Shaping a minibinder for RimP

The surface in question is a helix and the neighboring strand edge of ribosome maturation factor RimP from Propionibacteriaceae, together with nearby loops. All structures and outcomes here are computed, and none has been tested at the bench.

Target: MQHTGLSELLASVLSGHQLELDDLDVTPAGRRRLIRVTVDGDGPAGRGPDLDQIAEATRSVSQALDESDLMGEQPYTLEVSSRGVSRPLATPAHYRRNVGRLLALTLTDGSQTMGRITASDDAAVSVEVAGMVEVYPYEQVKRAVVQVEMNRHLADGEGFDDIEDEPDTDDSEED

Starting 77-residue minibinder: SIYDYVKKLADQFLKKVKEQYDEDYEYYLDIIVPLEDGEEDVYTVDENGKLKKTTLPKEEDDEDIYPMIRKVPKKKR

Substitutions are always in the binder. Each variant is compared with the parent, the best design so far.

In the binder's fourth strand, Arg70 lies against target Thr77 and Glu79, and Pro73 against target Tyr76. Which way do R70N and P73Y move predicted binding?

Prediction: Sharply downward, with no reliable bound arrangement. Losing a positive charge near the target's glutamate or replacing the compact proline could be responsible.

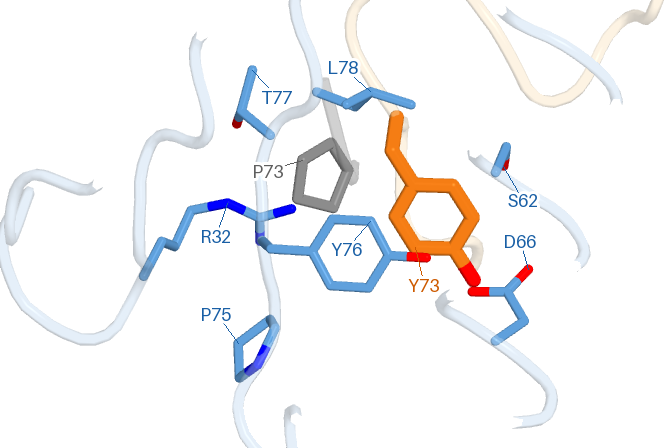
P73Y near target Tyr76 and Thr77, with the old side chain gray, the new one orange and target residues blue. Throughout, dashed lines are the polar contacts of just the one model drawn; a bond that most other predictions lack is treated as absent in the text.

Binder Glu59 forms a salt bridge with target Arg36, and binder Pro67 rests on target Leu51. What is expected of E59M with P67T?

Prediction: Binding is likely impaired. The salt bridge disappears, the binder shifts, and its threonine only grazes the target, perhaps being too small and polar for this hydrophobic spot.

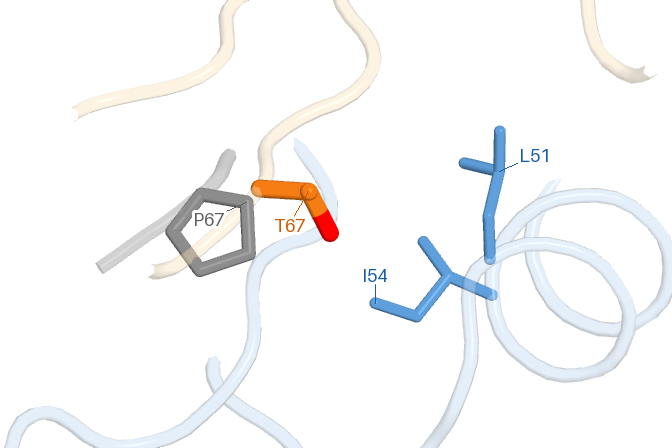
P67T beside target Leu51 and Ile54.

Binder Pro34 and Leu35, in the first strand, have no lasting target contacts. Are P34A and L35N an upgrade?

Prediction: No, a sideways move. Neither new residue engages RimP, and the binder shifts and sheds a few contacts elsewhere without evident cost.

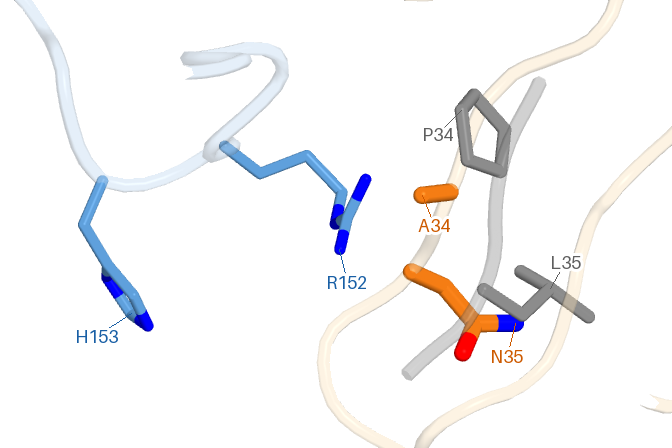
P34A and L35N near target Arg152 and His153.

Binder Pro34 makes no steady contact, while loop residue Asp62 brushes target Ser86. Could P34A with D62T weaken the modelled interaction?

Prediction: Yes, severely, leaving no dependable placement. Since P34A was tolerated in the previous pair, suspicion falls on D62T, though its faint original contact explains little.

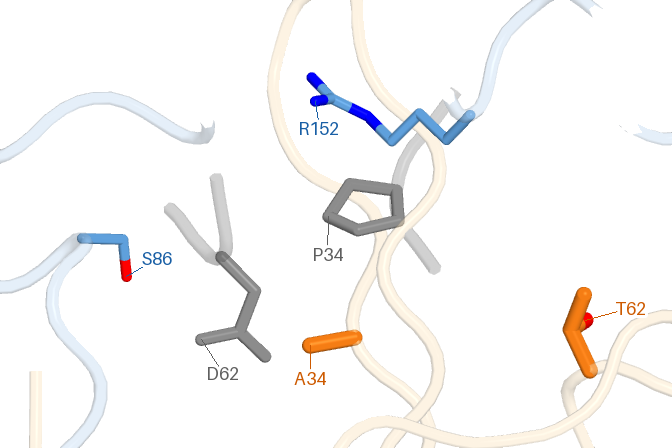
P34A and D62T overlaid on the parent's pose, near target Ser86 and Arg152.

Binder loop residue Asp64 touches target Val85 and pairs with target Arg101, while binder Pro67 meets target Leu51. Do D64G and P67L leave predicted affinity intact?

Prediction: Affinity actually increases, and this variant becomes the parent. The salt bridge goes, but the binder repositions, and its Leu67 reaches target Leu51 and Ile54 and forms backbone hydrogen bonds with target Ser82. Leucine supplies a backbone NH that proline lacks, plausibly extending the strand pairing, although glycine may contribute too.

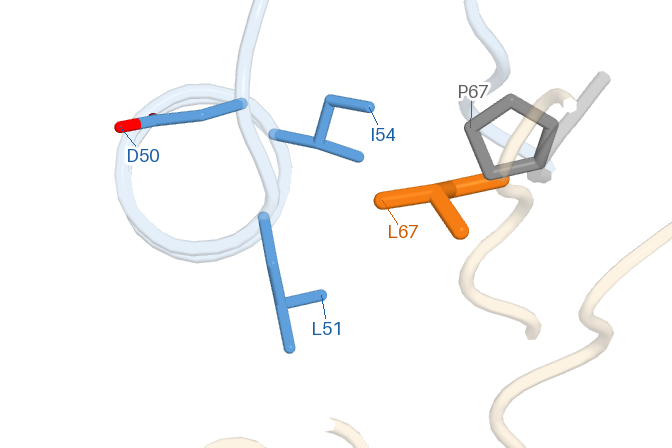
P67L beside target Asp50, Leu51 and Ile54.

In the binder's loops, its own Leu51 has no stable contact and Glu63 skims target Val85. Which way do L51Y and E63D move predicted binding?

Prediction: Neither way. The binder shifts, but neither replacement settles against RimP, so there is probably little to gain or lose.

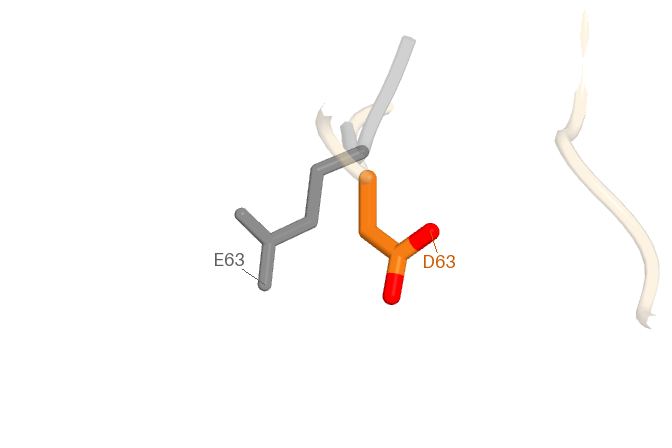
E63D with the old binder overlaid on the new pose, and no target residue close enough to draw.

Binder Lys75, near the chain's end, holds no steady contact. What is expected of K75R?

Prediction: Binding is likely comparable. Arginine keeps the charge and also finds no partner.

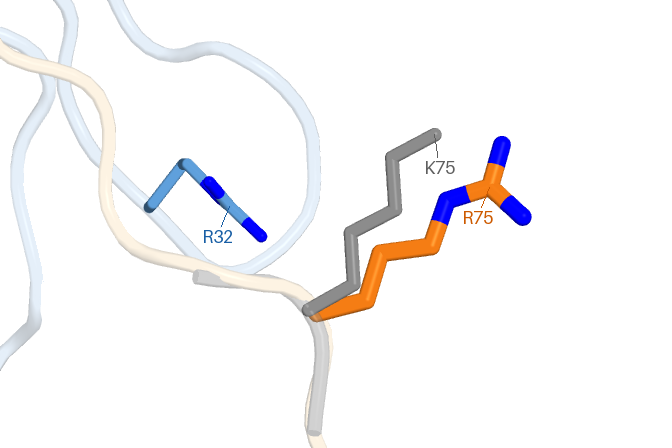
K75R near target Arg32.

Binder Lys53 brushes RimP's acidic tail. Binder Lys71 hydrogen-bonds to target Ser62 and pairs its backbone with target Leu78. Are K53E and K71I an upgrade?

Prediction: No, a major downgrade, with no trustworthy complex. Isoleucine cannot make a side-chain hydrogen bond and glutamate may repel the tail, but their effects cannot be separated.

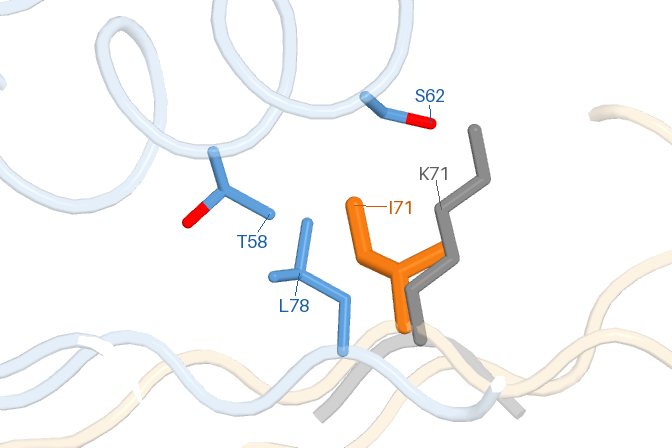
K71I overlaid on the parent's pose, beside target Thr58, Ser62 and Leu78.

Binder Leu29 touches target Leu51. Binder Ile69 nestles among target Leu51, Ile54, Ala55 and Thr58, pairing its backbone with target Val80. Could L29I with I69V weaken predicted binding?

Prediction: Yes, drastically, and no convincing pose emerges. Both changes are conservative, so a shorter side chain at 69 or altered branching at 29 may be disturbing a very close fit.

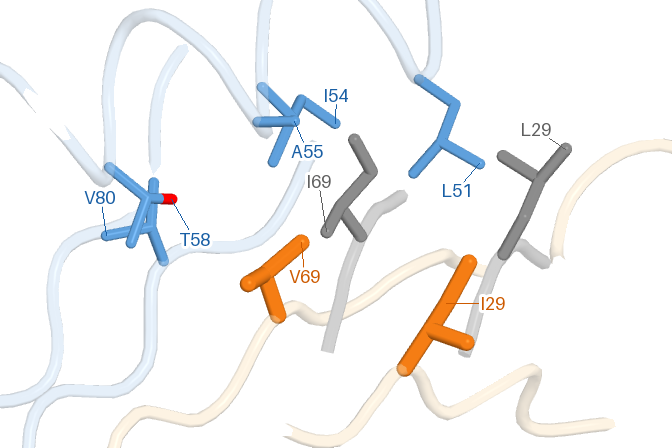
I69V and L29I by target Leu51, Ile54, Ala55, Thr58 and Val80.

Binder Leu67 contacts target Leu51 and Ile54 and hydrogen-bonds to target Ser82. Does L67M leave predicted affinity intact?

Prediction: Yes. Methionine keeps these contacts and also touches target Asp50, suggesting that another flexible hydrophobic side chain serves equally well.

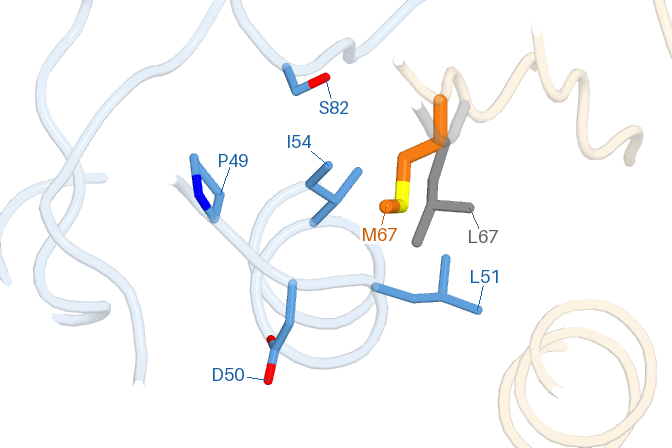
L67M among target Asp50, Leu51, Ile54 and Ser82.

Gln20 in the binder's helix lies against target Arg59, and binder Leu51 has no steady partner. Which way do Q20L and L51P move predicted binding?

Prediction: Upward, giving a new parent. In a shifted pose, binder Leu20 retains the Arg59 contact and binder Pro51 grazes target Ile163. Leucine may suit the arginine's hydrocarbon stem, or proline may steady its loop.

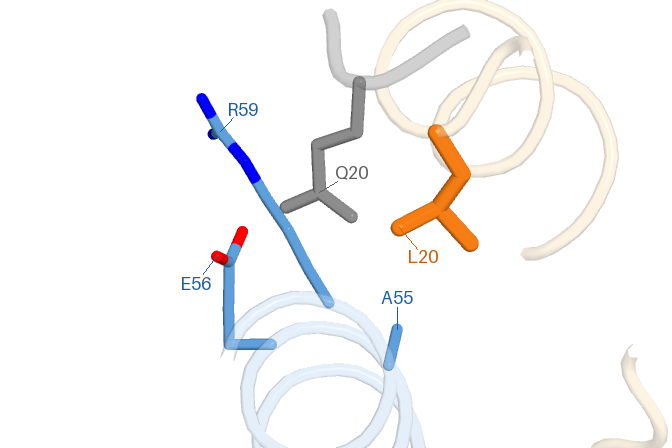
Q20L beside target Ala55, Glu56 and Arg59.

Binder Leu35 now leans on target Arg152. What is expected of L35G?

Prediction: Binding is likely comparable. That contact and the binder's hydrogen bonds to target Ser86 vanish, but binder Ile2 and Tyr5 pick up target Met150 to Arg152, possibly compensating.

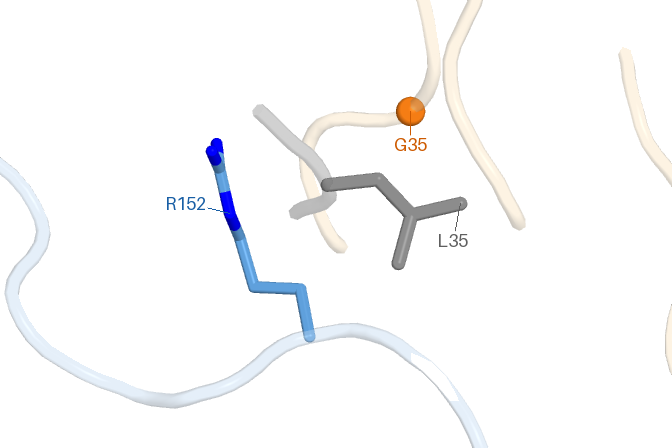
L35G near target Arg152.

Ile2 in the binder's helix touches target Leu154, and binder Ile69 sits against RimP's helix. Are I2L and I69F an upgrade?

Prediction: No, a downgrade. Binder Leu2 only skims target Phe160. Binder Phe69 keeps its backbone pairing and contacts with target Ala55 and Thr58, but loses target Leu51 and Ile54, so the ring may fit poorly.

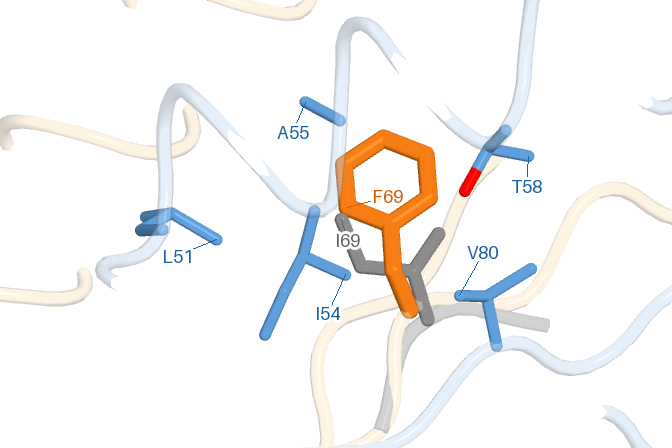
I69F among target Leu51, Ile54, Ala55, Thr58 and Val80.

Binder Glu63 touches target Ser86 and Val148, while binder Ile69 occupies its hydrophobic niche. Could E63I with I69S weaken the modelled interaction?

Prediction: Yes, greatly. Binder Ile63 retains only a backbone hydrogen bond to target Ser86. Binder Ser69 keeps the strand pairing and hydrogen-bonds to target Thr58, which probably cannot make up for the lost hydrophobic packing.

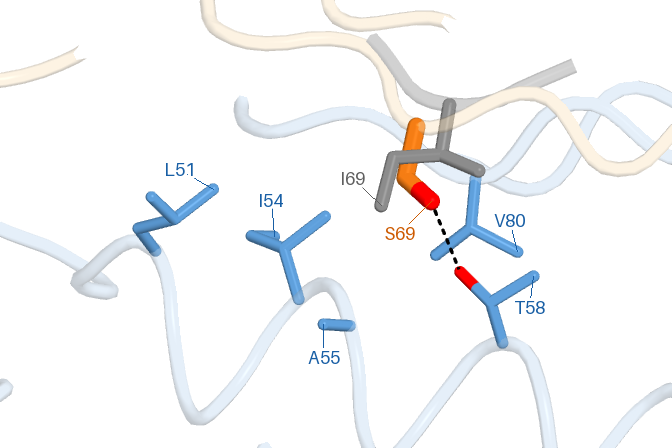
I69S among target Leu51, Ile54, Ala55, Thr58 and Val80.

With binder Leu67 against target Leu51, Ile54 and Ser82, does L67Y leave predicted affinity intact?

Prediction: No, affinity drops. Tyrosine keeps the hydrophobic contacts and hydrogen-bonds to the backbone of target Pro49 and Leu51, but one bond to target Ser82 disappears. Its rigid ring may strain the strand pairing.

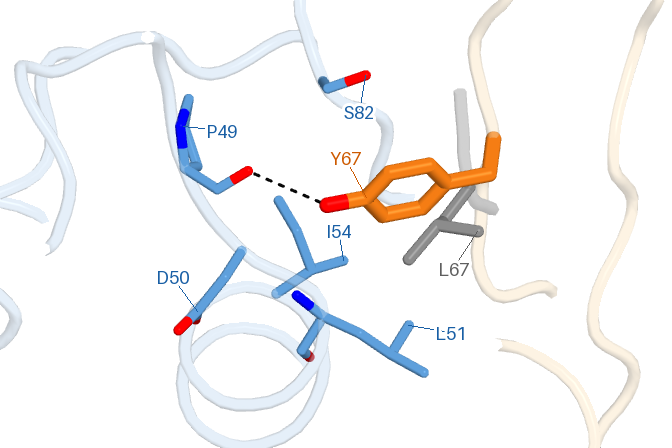
L67Y among target Pro49, Leu51, Ile54 and Ser82.

Binder Met68 lies across Glu79 and Ser81 on RimP's strand. Which way does M68A move predicted binding?

Prediction: Downward. Alanine touches the same residues but presumably covers less of them. The binder also shifts, bringing its Asp30 near the like-charged target Glu79.

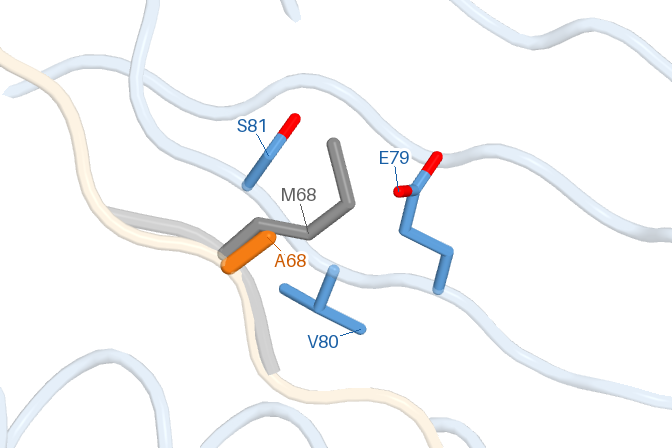
M68A over target Glu79, Val80 and Ser81.

Lys52, in the binder's third strand, has no regular contact. What is expected of K52R?

Prediction: Binding is likely comparable. Arginine keeps the charge and brushes target Asp165, apparently too lightly to matter.

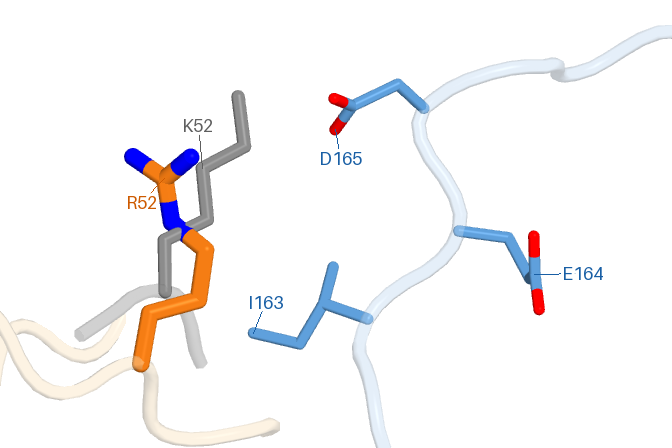
K52R near target Ile163, Glu164 and Asp165.

Binder loop residue Glu36 grazes target Asn151 and Arg152. Is E36Y an upgrade?

Prediction: Yes, and it is kept. Tyrosine lightly touches target Val148, Met150 and Asn151. A ring may suit those partly nonpolar neighbors, but such faint contacts do not really explain the gain.

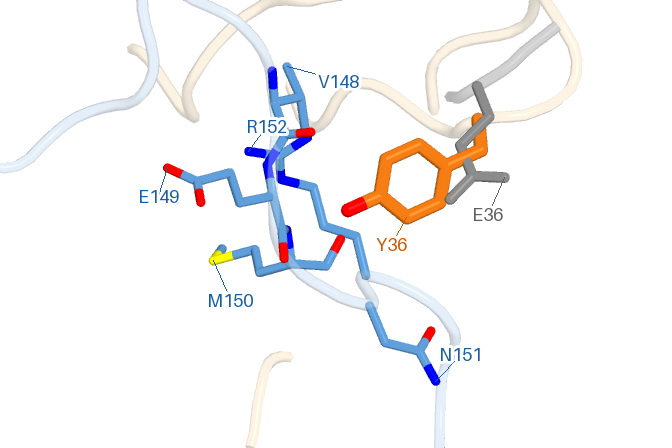
E36Y near target Val148, Met150, Asn151 and Arg152.

This last variant is the best overall. It carries Q20L, E36Y, L51P, D64G and P67L, and is predicted to bind far better than the starting design, with a confidently modelled interface.

Final design: SIYDYVKKLADQFLKKVKELYDEDYEYYLDIIVPLYDGEEDVYTVDENGKPKKTTLPKEEDDEGIYLMIRKVPKKKR

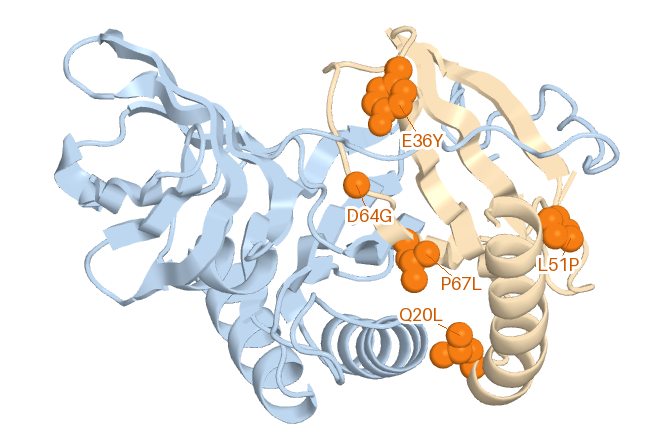
The final complex, with RimP pale blue, the binder pale orange and side chains changed from the start as orange spheres.

What does RimP want from a binder? The predictions favor a strand whose positions 67, 69 and 71 pair with the backbone of target Ser82, Val80 and Leu78. They favor leucine or methionine at 67, a side chain as substantial as methionine at 68, and isoleucine at 69 against the target's hydrophobic helix face. Binder Leu29, Arg70, Lys71, Pro73 and Asp62 seem worth retaining, although each, like Ile69, was changed only as part of a pair.

Around that core, the final model places binder Lys16 in a salt bridge with target Glu56, binder Leu20 on target Ala55 and Arg59, and several binder side chains, including Pro51, around target Phe160. Tyrosine is favored at binder position 36, while 35, 52 and 75 appear tolerant. The predictions argue against aromatic rings at 67 or 69, trimming 68 or 69, and trading hydrophobic packing for an extra hydrogen bond.